The binder covered a stretch of β-sheet and its adjoining loops, a surface of hydrophobic side chains interspersed with polar and charged ones. The target was a Nudix hydrolase domain-containing protein from a Flavobacteriales bacterium, and the binder was a helical miniprotein of 67 residues.

Target: MRKDIHIPKVEGVSMAVVKETDNVDAEWGVYLINHKTVELKNIIVASKGYGNINDEEIKTSTLRHFHDEVGANSFQKIEKIMPDVFGLNNEYMLTFYIDGVIHDRKYIFVPDSVLEDNLIQIPLVERPGILIR

Starting binder: NEQEKLIERLFGDDDPEEFVKFLEKFIKFLKRSLKKTDDEEFKEVLRILIAVAEKYLEEYKELLKNQ

Here is the predicted structure of the unmutated complex.
């Protein structure tokens, strides 16, 4: 029986919801941030929203994004995100390869976590946002 | 197998038409990746993924024919 490889938690790869402009009608984006000193290859992100808004159960369509690579100490915008979904769970399922080894991690922006009072400067992107390390 | 689990995790939806669209885009992406890499070990991973994705594509196209 082949032994299951212990897959360590994905570290050094973050997701962020970033405020793109300073105005009240700002555009927002979701970013993948590679803090590692190695390139991530064959990146796949699946995003979906679910939860309740105004006591109505909601489930969005699943969106899928493919990127060839994200360089060391770099970032990639994954998608635009609209404030009207900030009240949902916004789930991002990430997969990528390093040296032919697959890694995956789930990131969930919980309901109402994307708030002006919670914004920080996002590393590498250097714009305000909400970070999941 | 691990490749099947990956594809199922990335899809997460039971709409066959959307799954077919995903698989077509995914296969194109994998084939492009296969051409770009010099890593023989990674090429083998990609070949397996492509084979599994093509199998799912065929299965779900048949499912749509029966509707």
């Amino acid at each position: 029986m082949r032994k299951d490889i212990h897959i360590p938690k994905v570290e050094g790869v973050s997701m962020a919801v970033v405020k793109e402009t300073d105005n009240v009608d700002a555009e927002w984006g979701v970013y993948l941030i590679n803090h590692k000193t190695v390139e991530l290859k064959n990146i796949i992100v699946a995003s979906k929203g679910y939860g309740n808004i105004n006591d109505e159960e909601i489930k969005t369509s699943t969106l899928r994004h493919f990127h060839d690579e994200v360089g060391a100490n770099s970032f990639q915008k994954i998608e635009k995100i609209m404030p009207d979904v900030f009240g949902l769970n916004n789930e991002y399922m990430l997969t990528f390869y390093i040296d032919g080894v697959i890694h995956d991690r789930k990131y969930i922006f919980v309901p109402d976590s994307v708030l002006e009072d919670n914004l920080i400067q996002i590393p590498l992107v250097e714009r305000p946002g909400i970070l999941i390390r | 197998n691990e490749q099947e689990k990956l594809i199922e995790r990335l899809f997460g939806d039971d709409d066959p038409e959307e799954f077919v669209k995903f698989l077509e885009k995914f296969i194109k992406f994998l084939k492009r990746s296969l051409k770009k890499t010099d890593d023989e070990e990674f090429k083998e991973v990609l070949r397996i993924l492509i084979a599994v994705a093509e199998k799912y594509l065929e299965e779900y196209k048949e499912l749509l024919k029966n509707q």

All structures and effects were computed, and none was measured experimentally. Each mutant was made from the best binder so far, called the current lead.

## Mutant 1: D15->P

Binder D15, in the loop after helix 1, had no lasting contact with the target. Proline was predicted to leave binding essentially unchanged. It found no partner either, and the starting design remained the current lead.

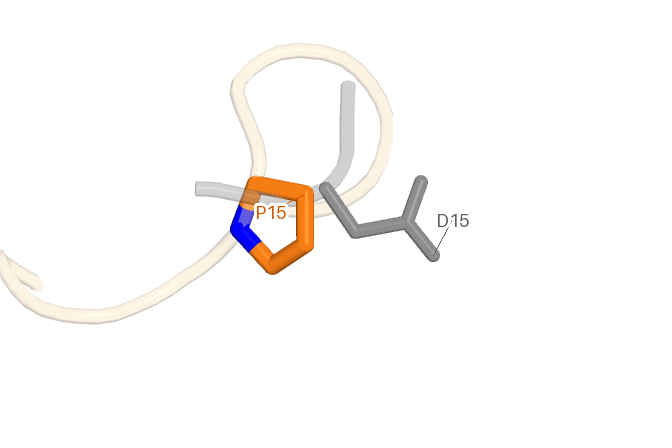
D15->P, with the old side chain gray and the new one orange; target residues, blue in close-ups, are too distant to appear here. Dashes in these pictures mark polar contacts in a single prediction; the text goes by what most predictions agree on, which may be fewer bonds.

## Mutant 2: F29->W

In helix 2, F29 lay against target N42, I44, F66, H67 and D68. Tryptophan was predicted to improve binding greatly and was carried forward. It kept these neighbors and formed a hydrogen bond to D68, which lost its salt bridge to binder R32. The indole probably suited this partly polar site by combining a broad ring with an NH donor.

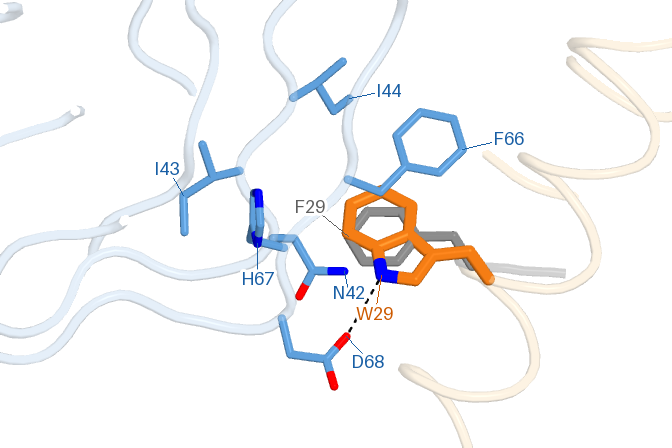
F29->W beside target N42, I44, F66, H67 and D68.

## Mutant 3: W29->N

Asparagine replaced the new tryptophan, which covered target I44 and F66 and bonded to D68. The modelled interface deteriorated sharply, and W29 stayed. No reliable binding geometry emerged, suggesting that a small hydrogen-bonding group could not substitute for the ring.

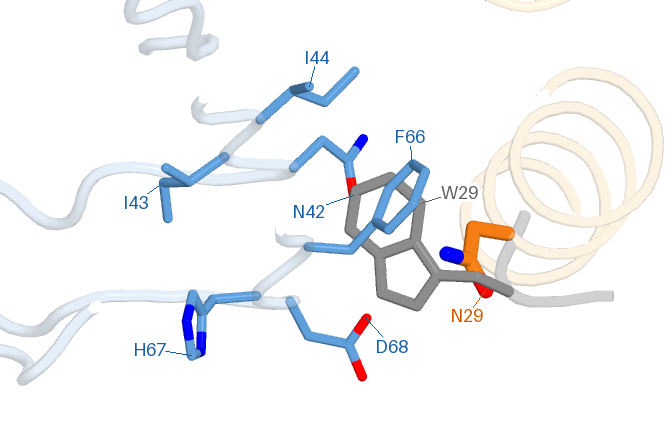
W29->N with target N42, I44, F66, H67 and D68.

## Mutant 4: L10->H + F22->D

L10, in helix 1, touched target I44 and made a backbone hydrogen bond to R64, while F22, in helix 2, rested on target R64 and F66. Together the mutations were predicted to stabilize the complex, and both entered the current lead.

H10 kept the leucine's contacts, reached target A46, M93, L94 and T95, and hydrogen-bonded to T95. D22 gave up F66 but formed a salt bridge with R64. Better polar pairing at either site could explain the gain, since neither mutation was tested alone.

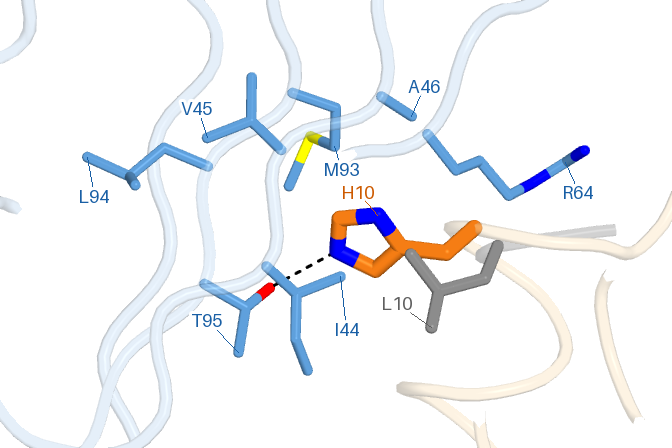
L10->H among target I44, A46, R64, M93, L94 and T95.

## Mutant 5: W29->F

Binder W29, the hydrogen-bond partner of target D68, was returned to phenylalanine. This reversal was expected to hurt badly and was dropped. The binder could no longer be placed with confidence, again suggesting that the indole's size and donor mattered.

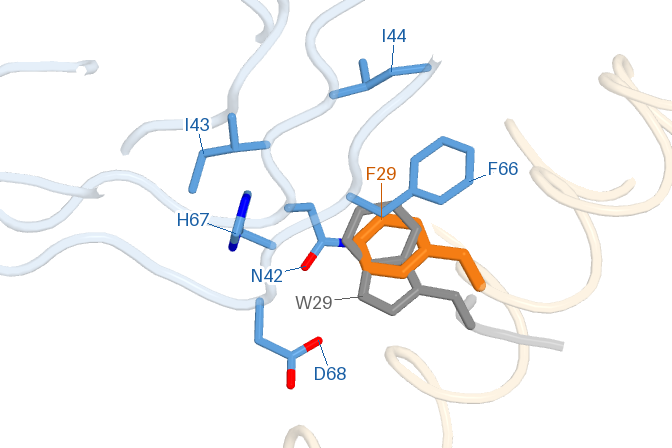
W29->F against target N42, I44, F66, H67 and D68.

## Mutant 6: D14->Y + L46->N

Loop residue D14 formed a salt bridge with target R64, and L46 in helix 3 only grazed target N42. The pair was predicted to impair binding severely and was discarded. Without a dependable model of the complex, the loss could not be traced to either mutation.

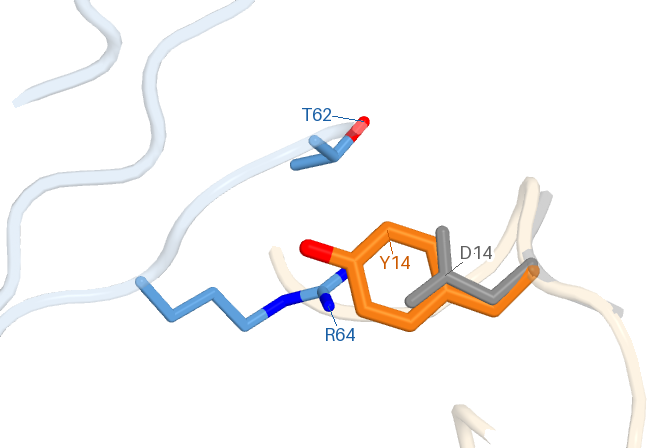
D14->Y, overlaid on the current lead's pose, near target T62 and R64.

## Mutant 7: D22->W

Tryptophan replaced binder D22, a salt-bridge partner of target R64. The modelled interface deteriorated, so aspartate was retained. W22 lay on R64 and F66, as the original phenylalanine had, and helix 1 contacts shifted, with binder L6 leaving target I44 and T95. A negative charge seemed to suit this position better than a bulky ring.

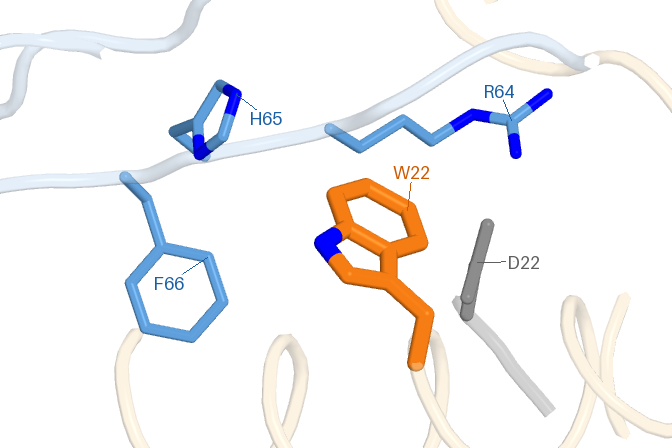
D22->W beside target R64, H65 and F66.

## Mutant 8: L49->D

L49, in helix 3, made only glancing contact with target Y97. Aspartate was predicted to destabilize the complex strongly and was rejected. It gained a hydrogen bond to Y97, but binder F42 lost target G100. The new bond probably could not repay the cost of putting a charge in hydrophobic surroundings.

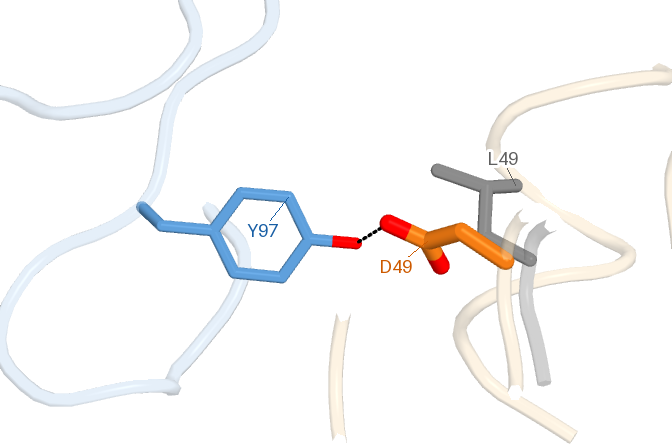
L49->D near target Y97.

## Mutant 9: F26->H

From helix 2, F26 pressed against target I44 and F66. Histidine was expected to hurt greatly and was not kept. It touched the same residues, although binder D22 packed less against target R64. The more polar ring was presumably a poor match for this hydrophobic patch.

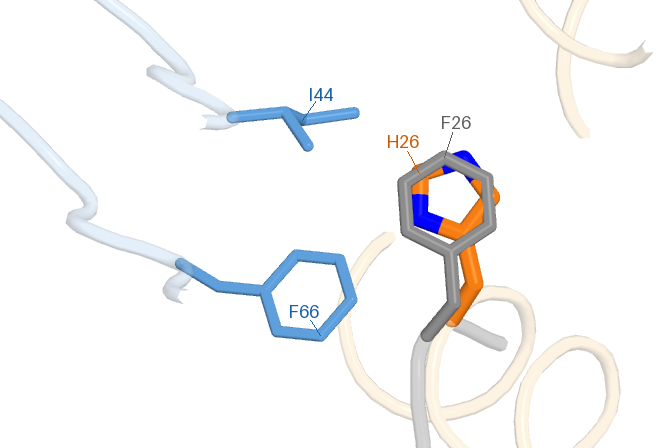
F26->H against target I44 and F66.

## Mutant 10: F11->H

F11, in helix 1, rested on target R64 and F66. With histidine there, the modelled interface deteriorated severely, and F11 stayed. No trustworthy arrangement was found, perhaps because this site also needed a nonpolar ring.

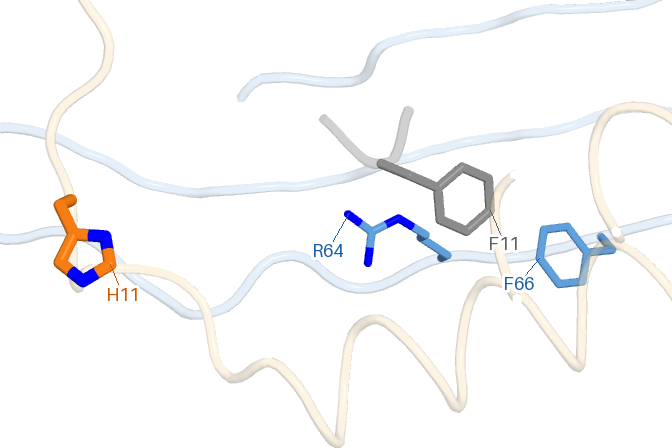
F11->H, overlaid on the current lead's pose, with target R64 and F66.

## Mutant 11: L46->K

Binder L46, which just brushed target N42, became lysine. The mutation was predicted to impair binding greatly and was set aside. K46 remained marginal to the interface, but binder S33 switched its hydrogen bond from target N42 to D68. Leucine may have supported the packing of the binder's own helices, which would also fit mutant 6.

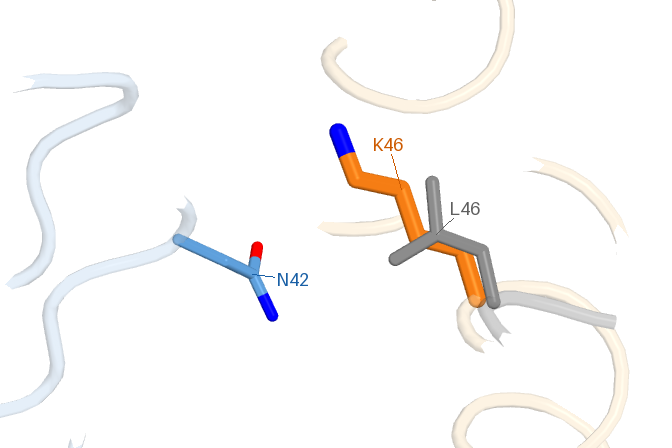
L46->K near target N42.

## Mutant 12: D14->A

Alanine replaced the loop aspartate that paired with target R64. This was expected to help, and the mutant became the current lead. A14 scarcely reached R64, while binder E18 formed a new salt bridge to it. With binder D13 and D22 also nearby, removing a carboxylate may have eased the crowding of negative charges.

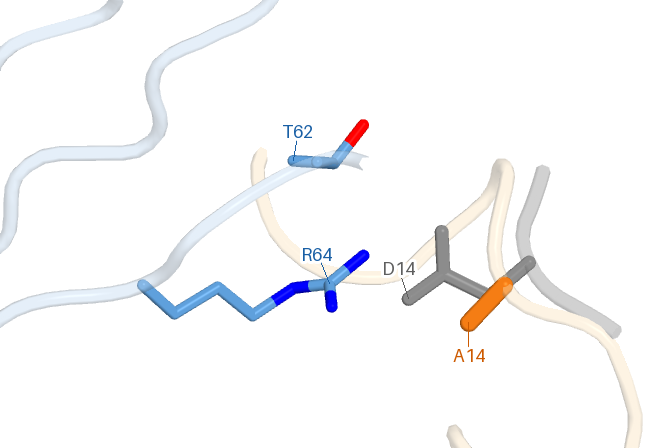
D14->A beside target T62 and R64.

## Mutant 13: S33->L

S33, in helix 2, was hydrogen-bonded to target N42. Leucine was predicted to destabilize the complex greatly, so serine remained. L33 touched target N42 and D68 without that bond, and binder E18 lost its salt bridge. A large nonpolar group probably fitted poorly between these polar residues.

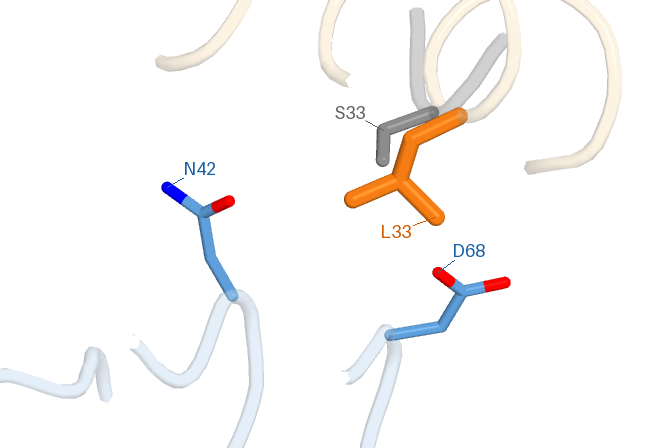
S33->L with target N42 and D68.

## Mutant 14: F42->L

In helix 3, F42 covered target K41, N42, Y97 and G100. Leucine was predicted to impair binding and was not adopted. It kept only K41 and Y97, apparently being too small to span the site.

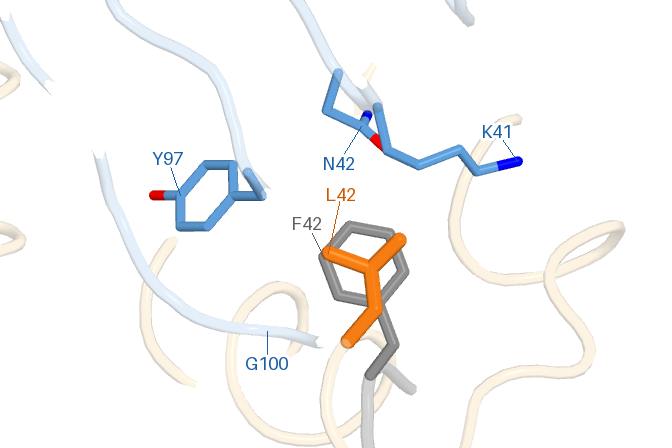
F42->L among target K41, N42, Y97 and G100.

## Mutant 15: S33->L + E41->I

Binder S33 bonded to target N42, whereas E41 in helix 3 had no persistent target partner. When both were replaced, the modelled interface deteriorated sharply, and neither mutation was kept. L33 again lacked the hydrogen bond, and I41 merely skimmed target D99 and G100. Given mutant 13, the leucine was probably enough to explain the loss.

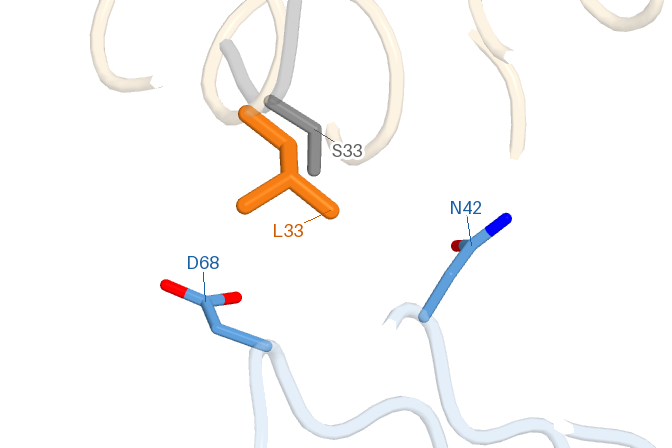
S33->L in the double mutant, beside target N42 and D68.

## Mutant 16: V45->I

V45, in helix 3, leaned on target Y97. Isoleucine was expected to make little difference, and valine stayed. The extra methyl group seemed to be tolerated: I45 also reached target G100, while binder L6 lost target I102.

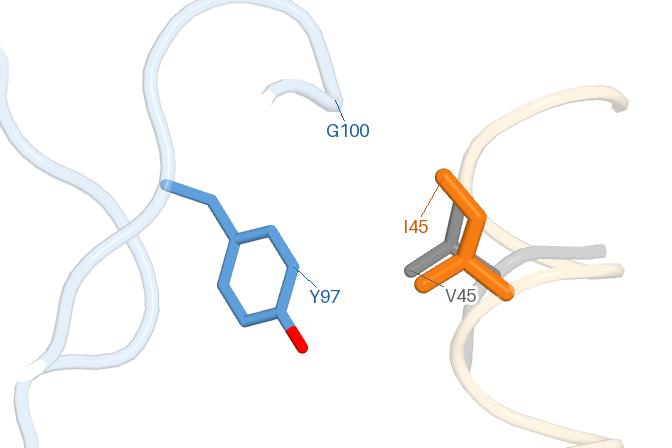
V45->I near target Y97 and G100.

## Mutant 17: S33->L + F42->L

Binder S33 and F42 both met target N42, and F42 also covered target K41, Y97 and G100. The two leucines were predicted to destabilize the complex severely and were discarded. The binding geometry was too uncertain to interpret, but each mutation had already been unfavorable alone.

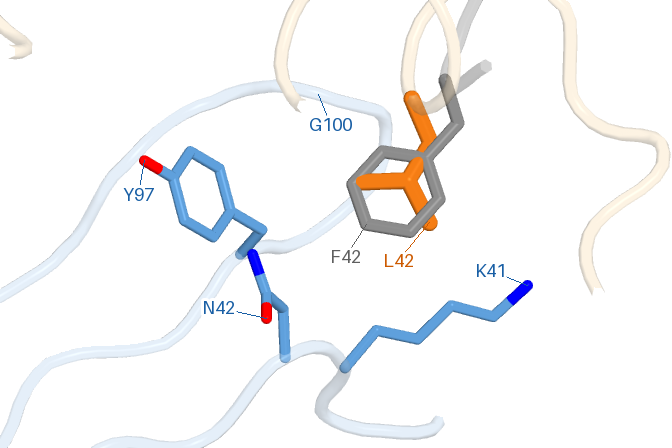
F42->L in the double mutant, with target K41, N42, Y97 and G100.

## Mutant 18: L6->V + K21->R

L6, in helix 1, lay on target I44, T95 and I102, while K21 in helix 2 had no regular target contact. Predicted binding was about the same, and the current lead stood. V6 made only light contacts and R21 no lasting ones, but binder Q3 gained a hydrogen bond to target Y97, possibly offsetting the looser packing.

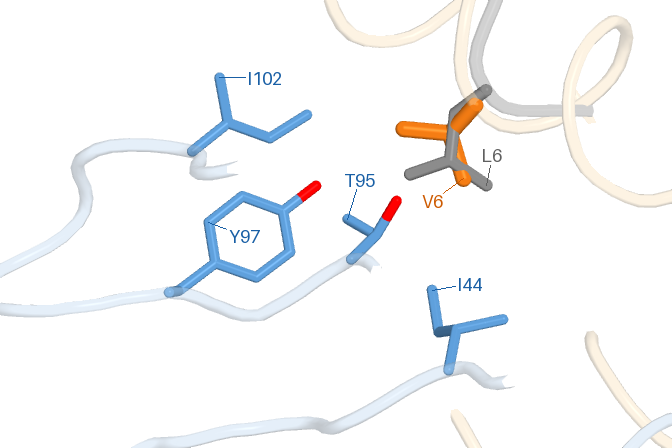
L6->V beside target I44, T95, Y97 and I102.

## What the predictions favored

The best design was mutant 12, carrying L10->H + D14->A + F22->D + F29->W. Together these mutations were predicted to improve binding greatly over the start.

Final binder: NEQEKLIERHFGDADPEEFVKDLEKFIKWLKRSLKKTDDEEFKEVLRILIAVAEKYLEEYKELLKNQ

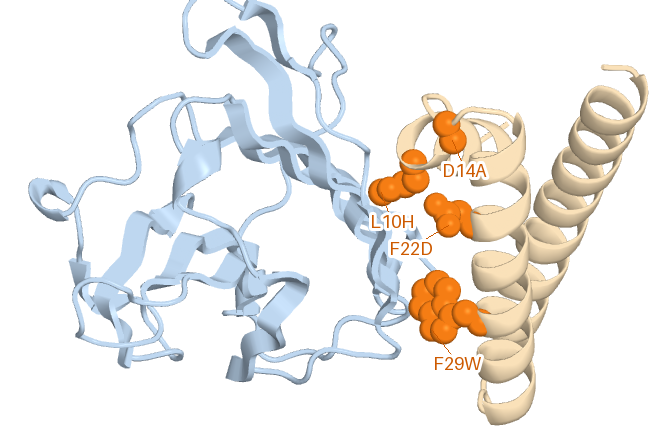
The final complex, with the target pale blue, the binder pale orange and the mutated side chains as orange spheres.

The predictions favored an aromatic interface: binder F11, F26 and W29 over the patch around target I44 and F66, and binder F42 beside target Y97. Tryptophan was preferred at position 29, where it could also bond to target D68. Around these rings, the models favored a small polar serine at 33 for target N42 and, as a pair, histidine at 10 for target T95 and aspartate at 22 for target R64. Acidic partners suited R64, although alanine was preferred to one more at position 14.

The mutations tried at binder positions 6, 15, 21 and 45 made little predicted difference. Those to avoid were smaller or more polar replacements for the aromatic residues, leucine at 33, and charges at 46 or 49, even though those two leucines hardly reached the target.